The target was a DUF4168 domain-containing protein from Zobellella.

Target sequence: MMKKTLTASALLSALLLATAPVHAQSDAQTPPPAAQQPAANIDDAQLEKFAAALDDIAKIQEDAMARLSQVEDQQKAQAIQQEANENMVDAVNDSGLSVEDYNLIANQLQTNPELQERLQALR

Starting minibinder sequence: SAEELYKEAVRLFKKLLAAPPSEKIGILSEFQRVGKELVELDPSYKVAYLRMNLAMQANDTEDIKGIYN

Predicted complex (target, then binder):
Amino acid sequence: MMKKTLTASALLSALLLATAPVHAQSDAQTPPPAAQQPAANIDDAQLEKFAAALDDIAKIQEDAMARLSQVEDQQKAQAIQQEANENMVDAVNDSGLSVEDYNLIANQLQTNPELQERLQALR
Amino acid sequence: SAEELYKEAVRLFKKLLAAPPSEKIGILSEFQRVGKELVELDPSYKVAYLRMNLAMQANDTEDIKGIYN
């Protein structure tokens, strides 16, 4: 049960960096590294959804950082982080992507120049 | 000690900000492992951990946005 609570926090903490290693602590529910879903499943429609979600996520992160800089209370800081994570999940889902697909695309973009070119071509 | 874990977390935070994007995922993972251990050992570090963790995530988001802007 504690791990499920921490998993919710860890999921939200790892959501937007697509950091697979943060999931190593949660073997039972940890998605495999992004390699589980090959890049061939990432089509142009998903890339367009990713770009829209990313813009919203960046704004949420900036707001959360500003709010976190103003608090010293641990419970308030946790609440700000949790609200930001929930808002980021909502932004991904509103774009039409699952959180898993968003994280896969973000992860692949850092190491896949062909995927980067495809994303640039859509913009 | 908690102080030593904090110094390591700060070192990893600075290392991530200076690293090329391809290395950042590994550094973030190590930072989160150290930071969670730090907060478990001494909860007074929780706010500092959360601030650094979010700042690192935002840095990675900006790197990804740079691909298509």

All structures and effects on binding described here were computed, not measured in an experiment.

## A58Y

Against the starting sequence, the first working design, A58Y was predicted to bind far more weakly. The binder's A58, in helix 3, had rested against target Q61 and M65. With tyrosine there, the complex could not be modelled reliably, which suggested too little room for a ring. Alanine was kept.

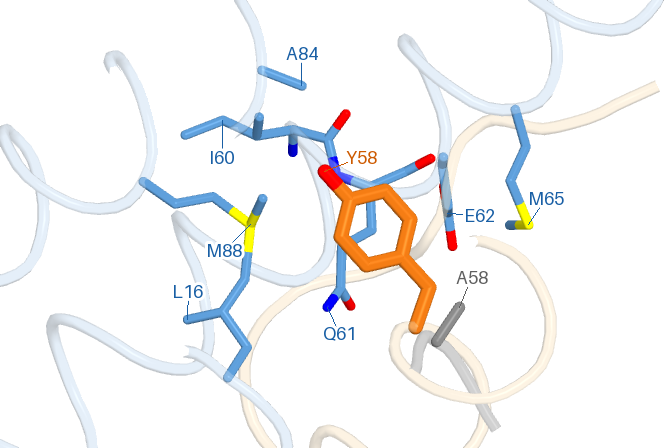
A58Y overlaid on the earlier pose, with the old side chain gray, the new one orange and target residues, including Q61 and M65, blue. These views use one predicted model apiece and draw its polar contacts as dashes; a bond that most other predictions lack is treated as absent in the text.

## Y68W

The Y68W mutant lost much of its predicted affinity and was dropped. At the end of helix 3, Y68 had hydrogen-bonded to the backbone of target A51 and lain against target A51, L54, L119 and R123. Tryptophan gave no dependable binding mode, perhaps because it could not reproduce tyrosine's shape and hydroxyl.

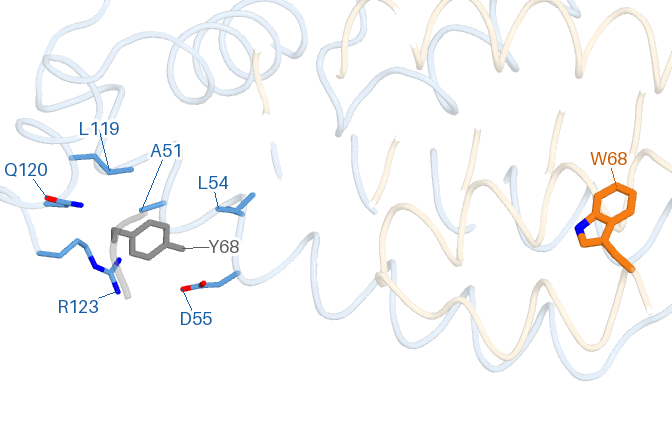
Y68W overlaid on the earlier pose, with target A51, L54, L119 and R123.

## Q57L

In this binder, Q57L sharply reduced predicted binding and was set aside. Q57, in helix 3, had only grazed target A14 and Q61, yet the leucine mutant could not be placed with confidence. Such light contacts did not explain the loss.

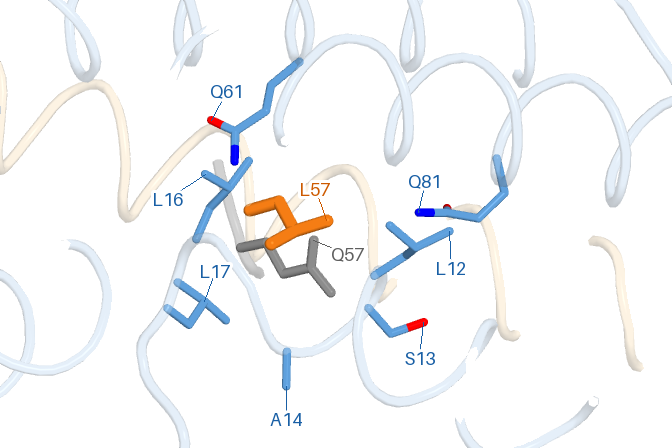
Q57L overlaid on the earlier pose, with target A14, L16 and Q61.

## K65R

The K65R change seemed to help predicted binding greatly, and this mutant became the working design. In helix 3, arginine kept lysine's contacts with target L54 and A58 and added packing and a salt bridge with target D55. The binder shifted, bringing its Y68 against D55 and taking its I67 off target L109. Arginine's long reach and flat guanidinium group probably suited the aspartate.

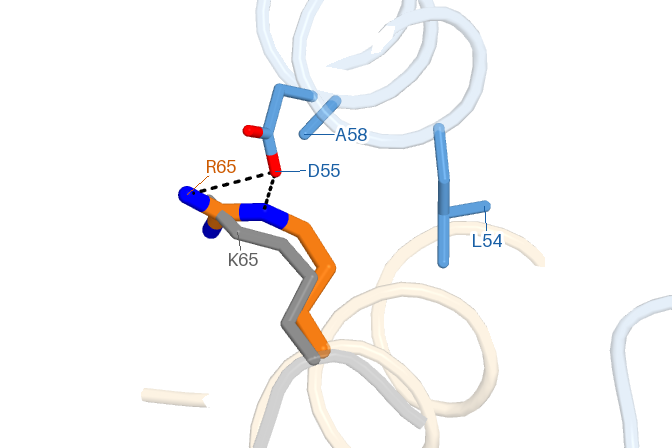
K65R with target L54, D55 and A58.

## K46Y

K46Y amounted to a large downgrade in predicted binding, so lysine stayed. Early in helix 3, K46 had lain along target Q74 and Q78 and hydrogen-bonded to Q78. Tyrosine yielded no trustworthy complex; a rigid ring may have been a poor substitute for a flexible, charged chain beside these glutamines.

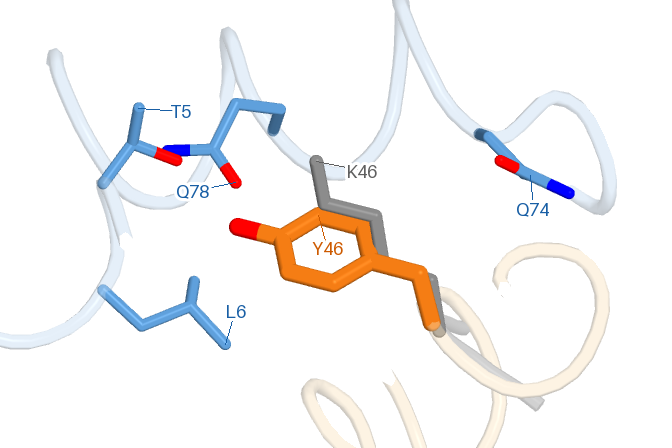
K46Y overlaid on the earlier pose, with target Q74 and Q78.

## Y68I

Compared with the working design, Y68I was predicted to be weaker and was not kept. Isoleucine still touched target A51 and L119, but no longer L54, D55 or R123. Tyrosine's hydrogen bonds to target D55 and the A51 backbone disappeared, as did binder R65's packing on D55. The short, nonpolar side chain apparently filled only part of the role.

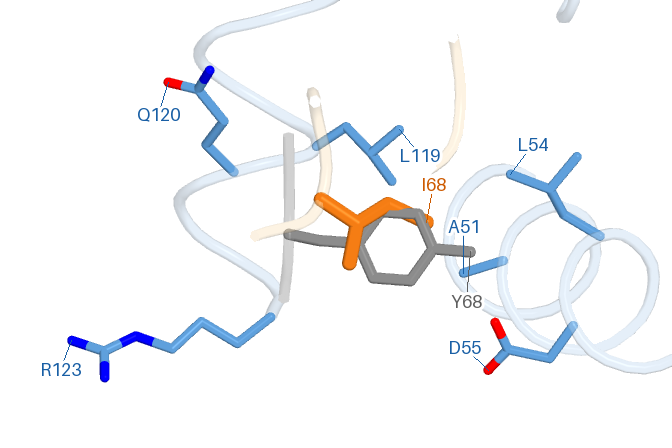
Y68I with target A51, D55, L119 and R123.

## S22T

The S22T mutant kept about the same predicted affinity and was not adopted. S22, in helix 2, had just brushed target A20, and threonine made no lasting contact. The binder shifted and its K46 lost both packing and hydrogen bonding with target Q78, at no evident cost.

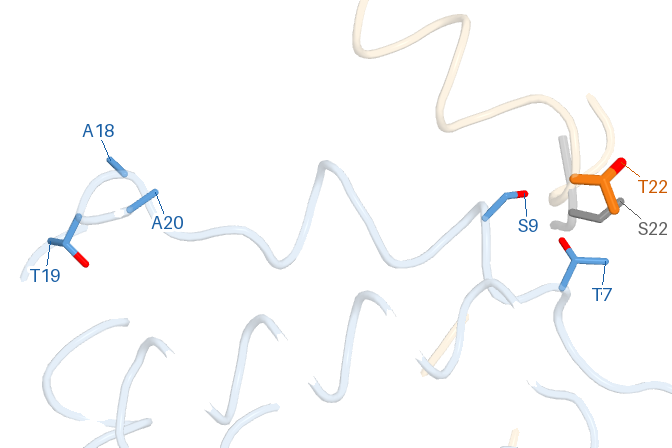
S22T with target A18, T19 and A20.

## K46T

In this binder, K46T greatly reduced computed binding and was discarded. Threonine still touched target Q74 and Q78 but lacked the hydrogen bond. The pose moved, and binder R65 and Y68 stopped packing against target D55. Since S22T had shed the same bond harmlessly, the lost charge or the wider rearrangement may have mattered more.

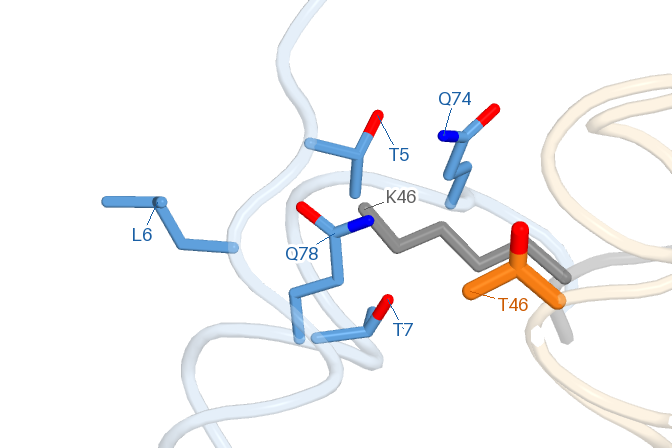
K46T with target Q74 and Q78.

## T61W

The T61W change seemed to hurt predicted binding badly, and threonine was retained. T61, in helix 3, had nestled against target L54 and A58 while hydrogen-bonding to target Q61. No reliable pose emerged with tryptophan, which was probably too bulky for this small, partly polar site.

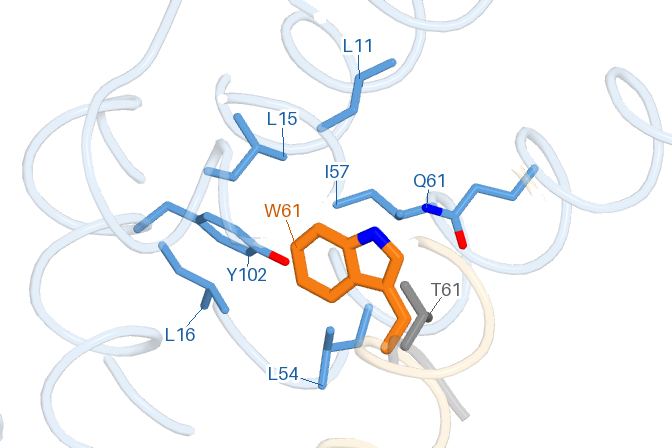
T61W with target L54, I57 and Q61.

## Y49M

Y49M counted as a severe downgrade in modelled binding and was left out. Y49, in helix 3, had no persistent target contact, so the interface did not explain why the mutant's placement became uncertain. The ring may have supported the binder's own fold.

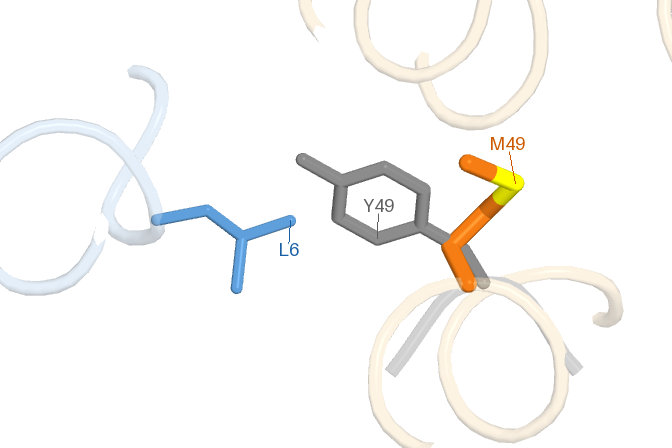
Y49M overlaid on the earlier pose, with target L6.

## L28F

Relative to the working design, L28F was computed to be far weaker and was rejected. L28, in helix 2, had not consistently touched the target, and phenylalanine left the complex poorly defined. The contacts offered no reason, though a larger ring might have crowded neighbouring helices.

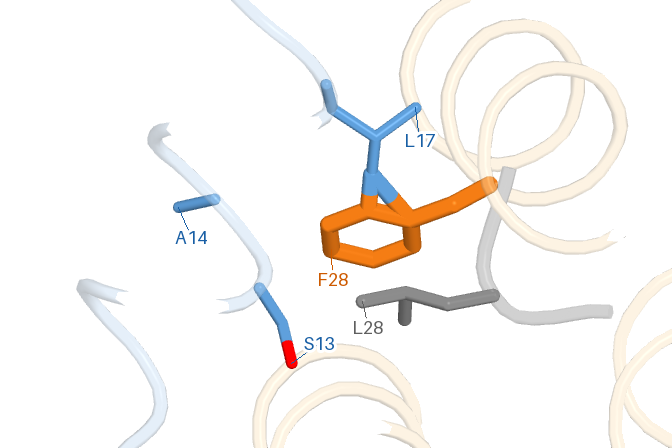
L28F with target S13, A14 and L17.

## K24E

The K24E mutant lost a great deal of predicted affinity and went no further. K24, also in helix 2, had no regular partner on the target, and glutamate gave no credible pose. The charge reversal may have mattered, but no contact showed how.

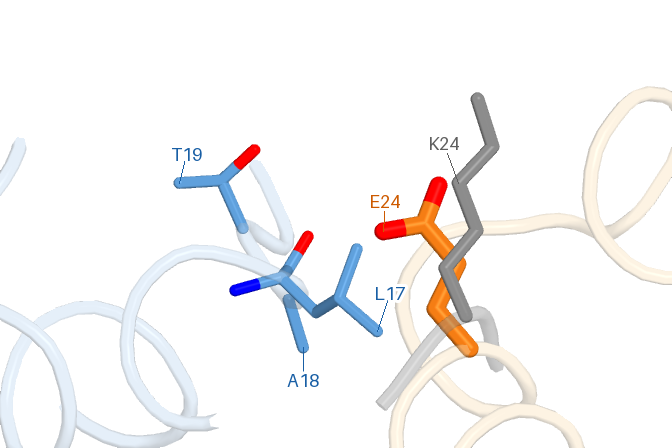
K24E overlaid on the earlier pose, with target L17, A18 and T19.

## R65M

In this binder, R65M reduced predicted binding, so arginine remained. Methionine preserved the contacts with target L54 and A58 but lost the salt bridge and packing with target D55. As the pose shifted, binder Y68 lost its hydrogen bond to target A51 and its packing on D55. New contacts from binder D60 and I64 to target Q110 and A106, respectively, did not compensate. Nonpolar packing alone appeared insufficient at position 65.

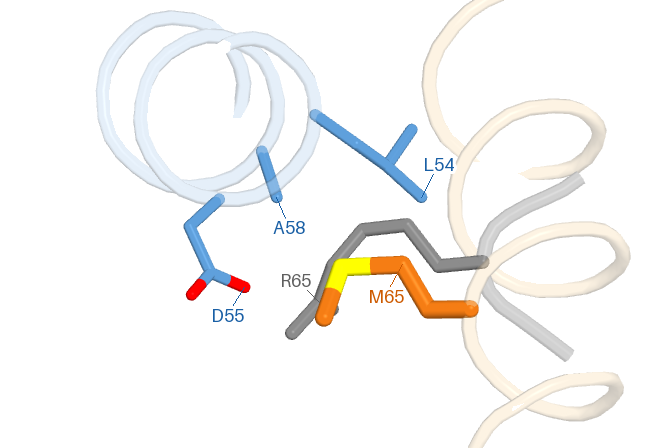
R65M with target L54, D55 and A58.

## L54F

The L54F change seemed to do heavy damage to predicted binding and was dropped. The binder's L54, midway along helix 3, had fitted among target Q61, A64, M65 and L68. Phenylalanine is also hydrophobic but produced no convincing complex, suggesting that this patch selected for size and shape too.

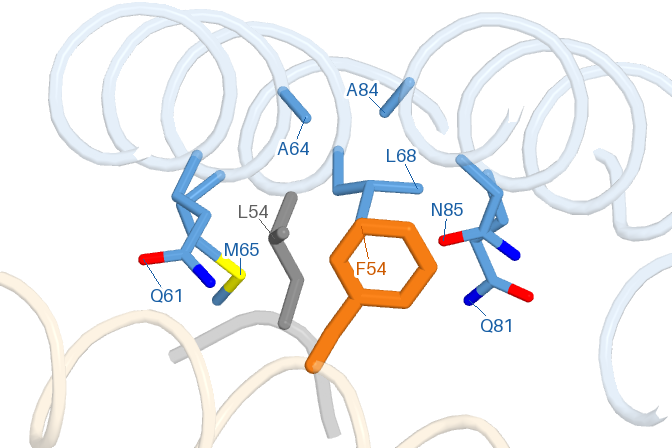
L54F with target Q61, A64, M65 and L68.

## Y68F

Y68F came out as a major downgrade in predicted binding, and tyrosine stayed. The ring still lay against target A51, L54, L119 and R123, and its backbone hydrogen-bonded to R123. However, the hydrogen bonds to target A51 and D55 vanished, and neither this residue nor binder R65 packed against D55. That pointed to the hydroxyl, although the contacts did not explain why phenylalanine fared worse than isoleucine.

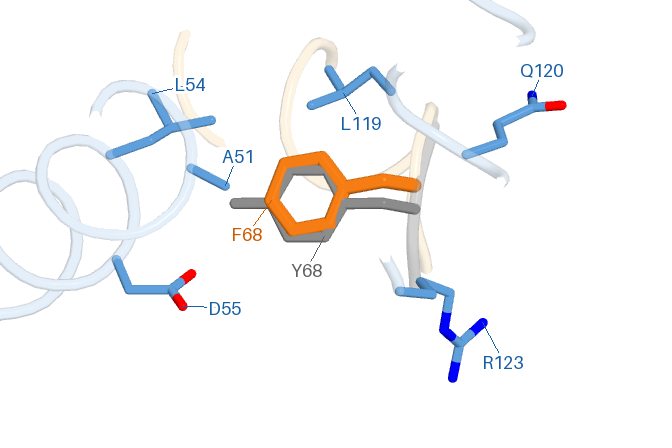
Y68F with target A51, D55, L119 and R123.

## K46H

Against the working design, K46H was predicted to be much weaker and was discarded. Lysine had engaged target Q74 and Q78, whereas the histidine mutant could not be positioned reliably. Shorter and mostly uncharged, histidine presumably lacked lysine's reach or charge.

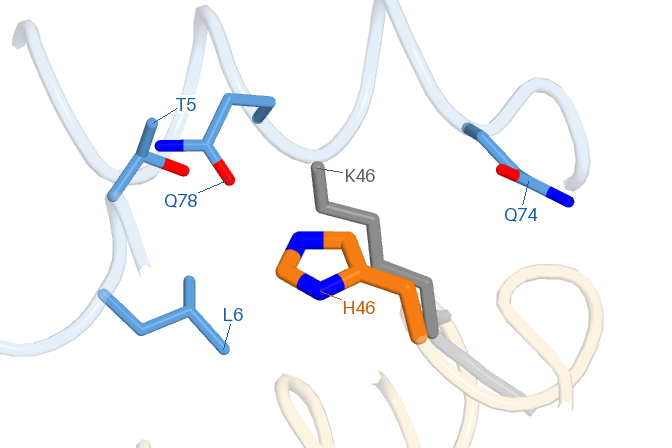
K46H overlaid on the earlier pose, with target Q74 and Q78.

## K46Q

The K46Q mutant lost predicted affinity, though less than the other mutants at this position, and was not kept. Glutamine touched target Q78 without the hydrogen bond and left target Q74, while a shift took binder V47 off target A77. A flexible polar chain seemed to replace lysine only in part.

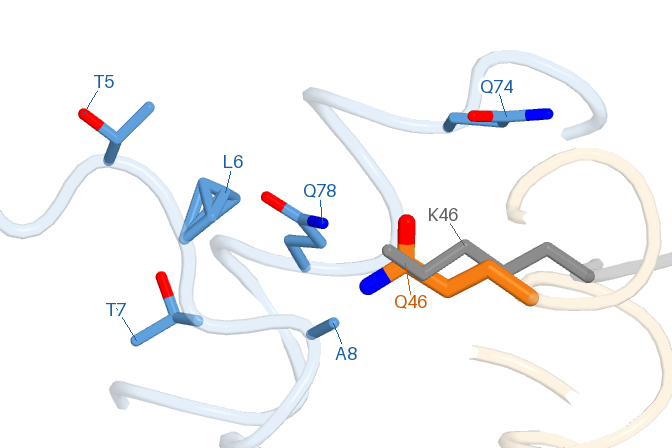
K46Q with target Q74 and Q78.

## D60I

In this binder, D60I boosted predicted binding and joined the working design. Both side chains at this helix 3 position touched target L16, but isoleucine was probably a better neighbour for leucine than a carboxylate. The pose shifted: binder I25 met target N107, binder I64 met target A106, and binder Q57 hydrogen-bonded to the backbone of target A14. In exchange, binder K46, T61 and R65 lost packing against target Q78, L54 and D55, respectively.

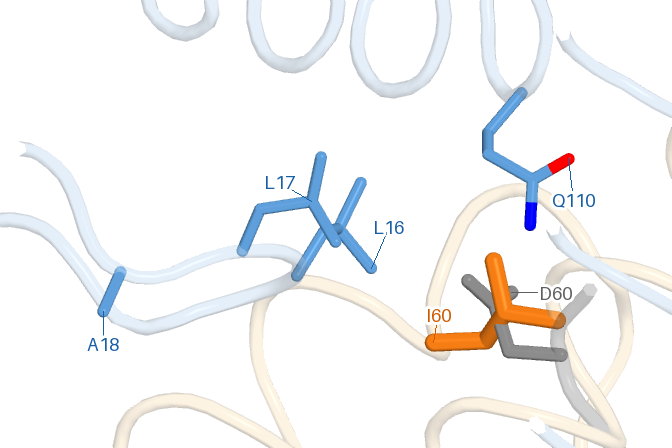
D60I with target L16, L17, A18 and Q110.

## What the predictions favored

The best design carried K65R and D60I and was predicted to bind far better than the start, with a confidently modelled interface.

Final sequence: SAEELYKEAVRLFKKLLAAPPSEKIGILSEFQRVGKELVELDPSYKVAYLRMNLAMQANITEDIRGIYN

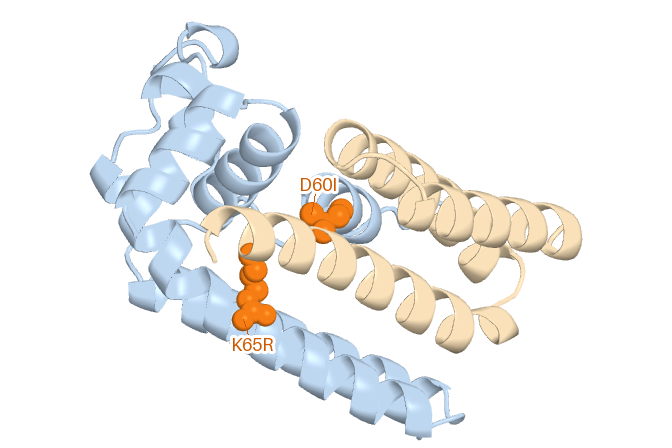
The final complex, with the target pale blue, the binder pale orange and the changed side chains, I60 and R65, as orange spheres.

Binder helix 3 carried most of the interface. The predictions favored arginine at 65 to pair with target D55, and nonpolar isoleucine at 60 beside target L16. Tyrosine at 68, against target A51, L119 and R123, beat every replacement tried, although its side-chain hydrogen bonds were not seen in the final model. Lysine was likewise preferred at 46, beside target Q74 and Q78.

In the middle of the helix, the models favored leucine at 54 and alanine at 58 against target Q61 and M65, small polar threonine at 61, and glutamine at 57, which ended up hydrogen-bonding to the backbone of target A14 and L15. Binder V47, L50, I64 and I67 added packing, and R51 formed a salt bridge with target E72, but none of these was varied.

The predictions argued against aromatic rings at binder positions 46, 54, 58 and 61, and against removing the positive charge at 46 or 65. They also favored keeping binder K24, L28 and Y49, where mutations were costly even though those residues had no stable target contact at the time.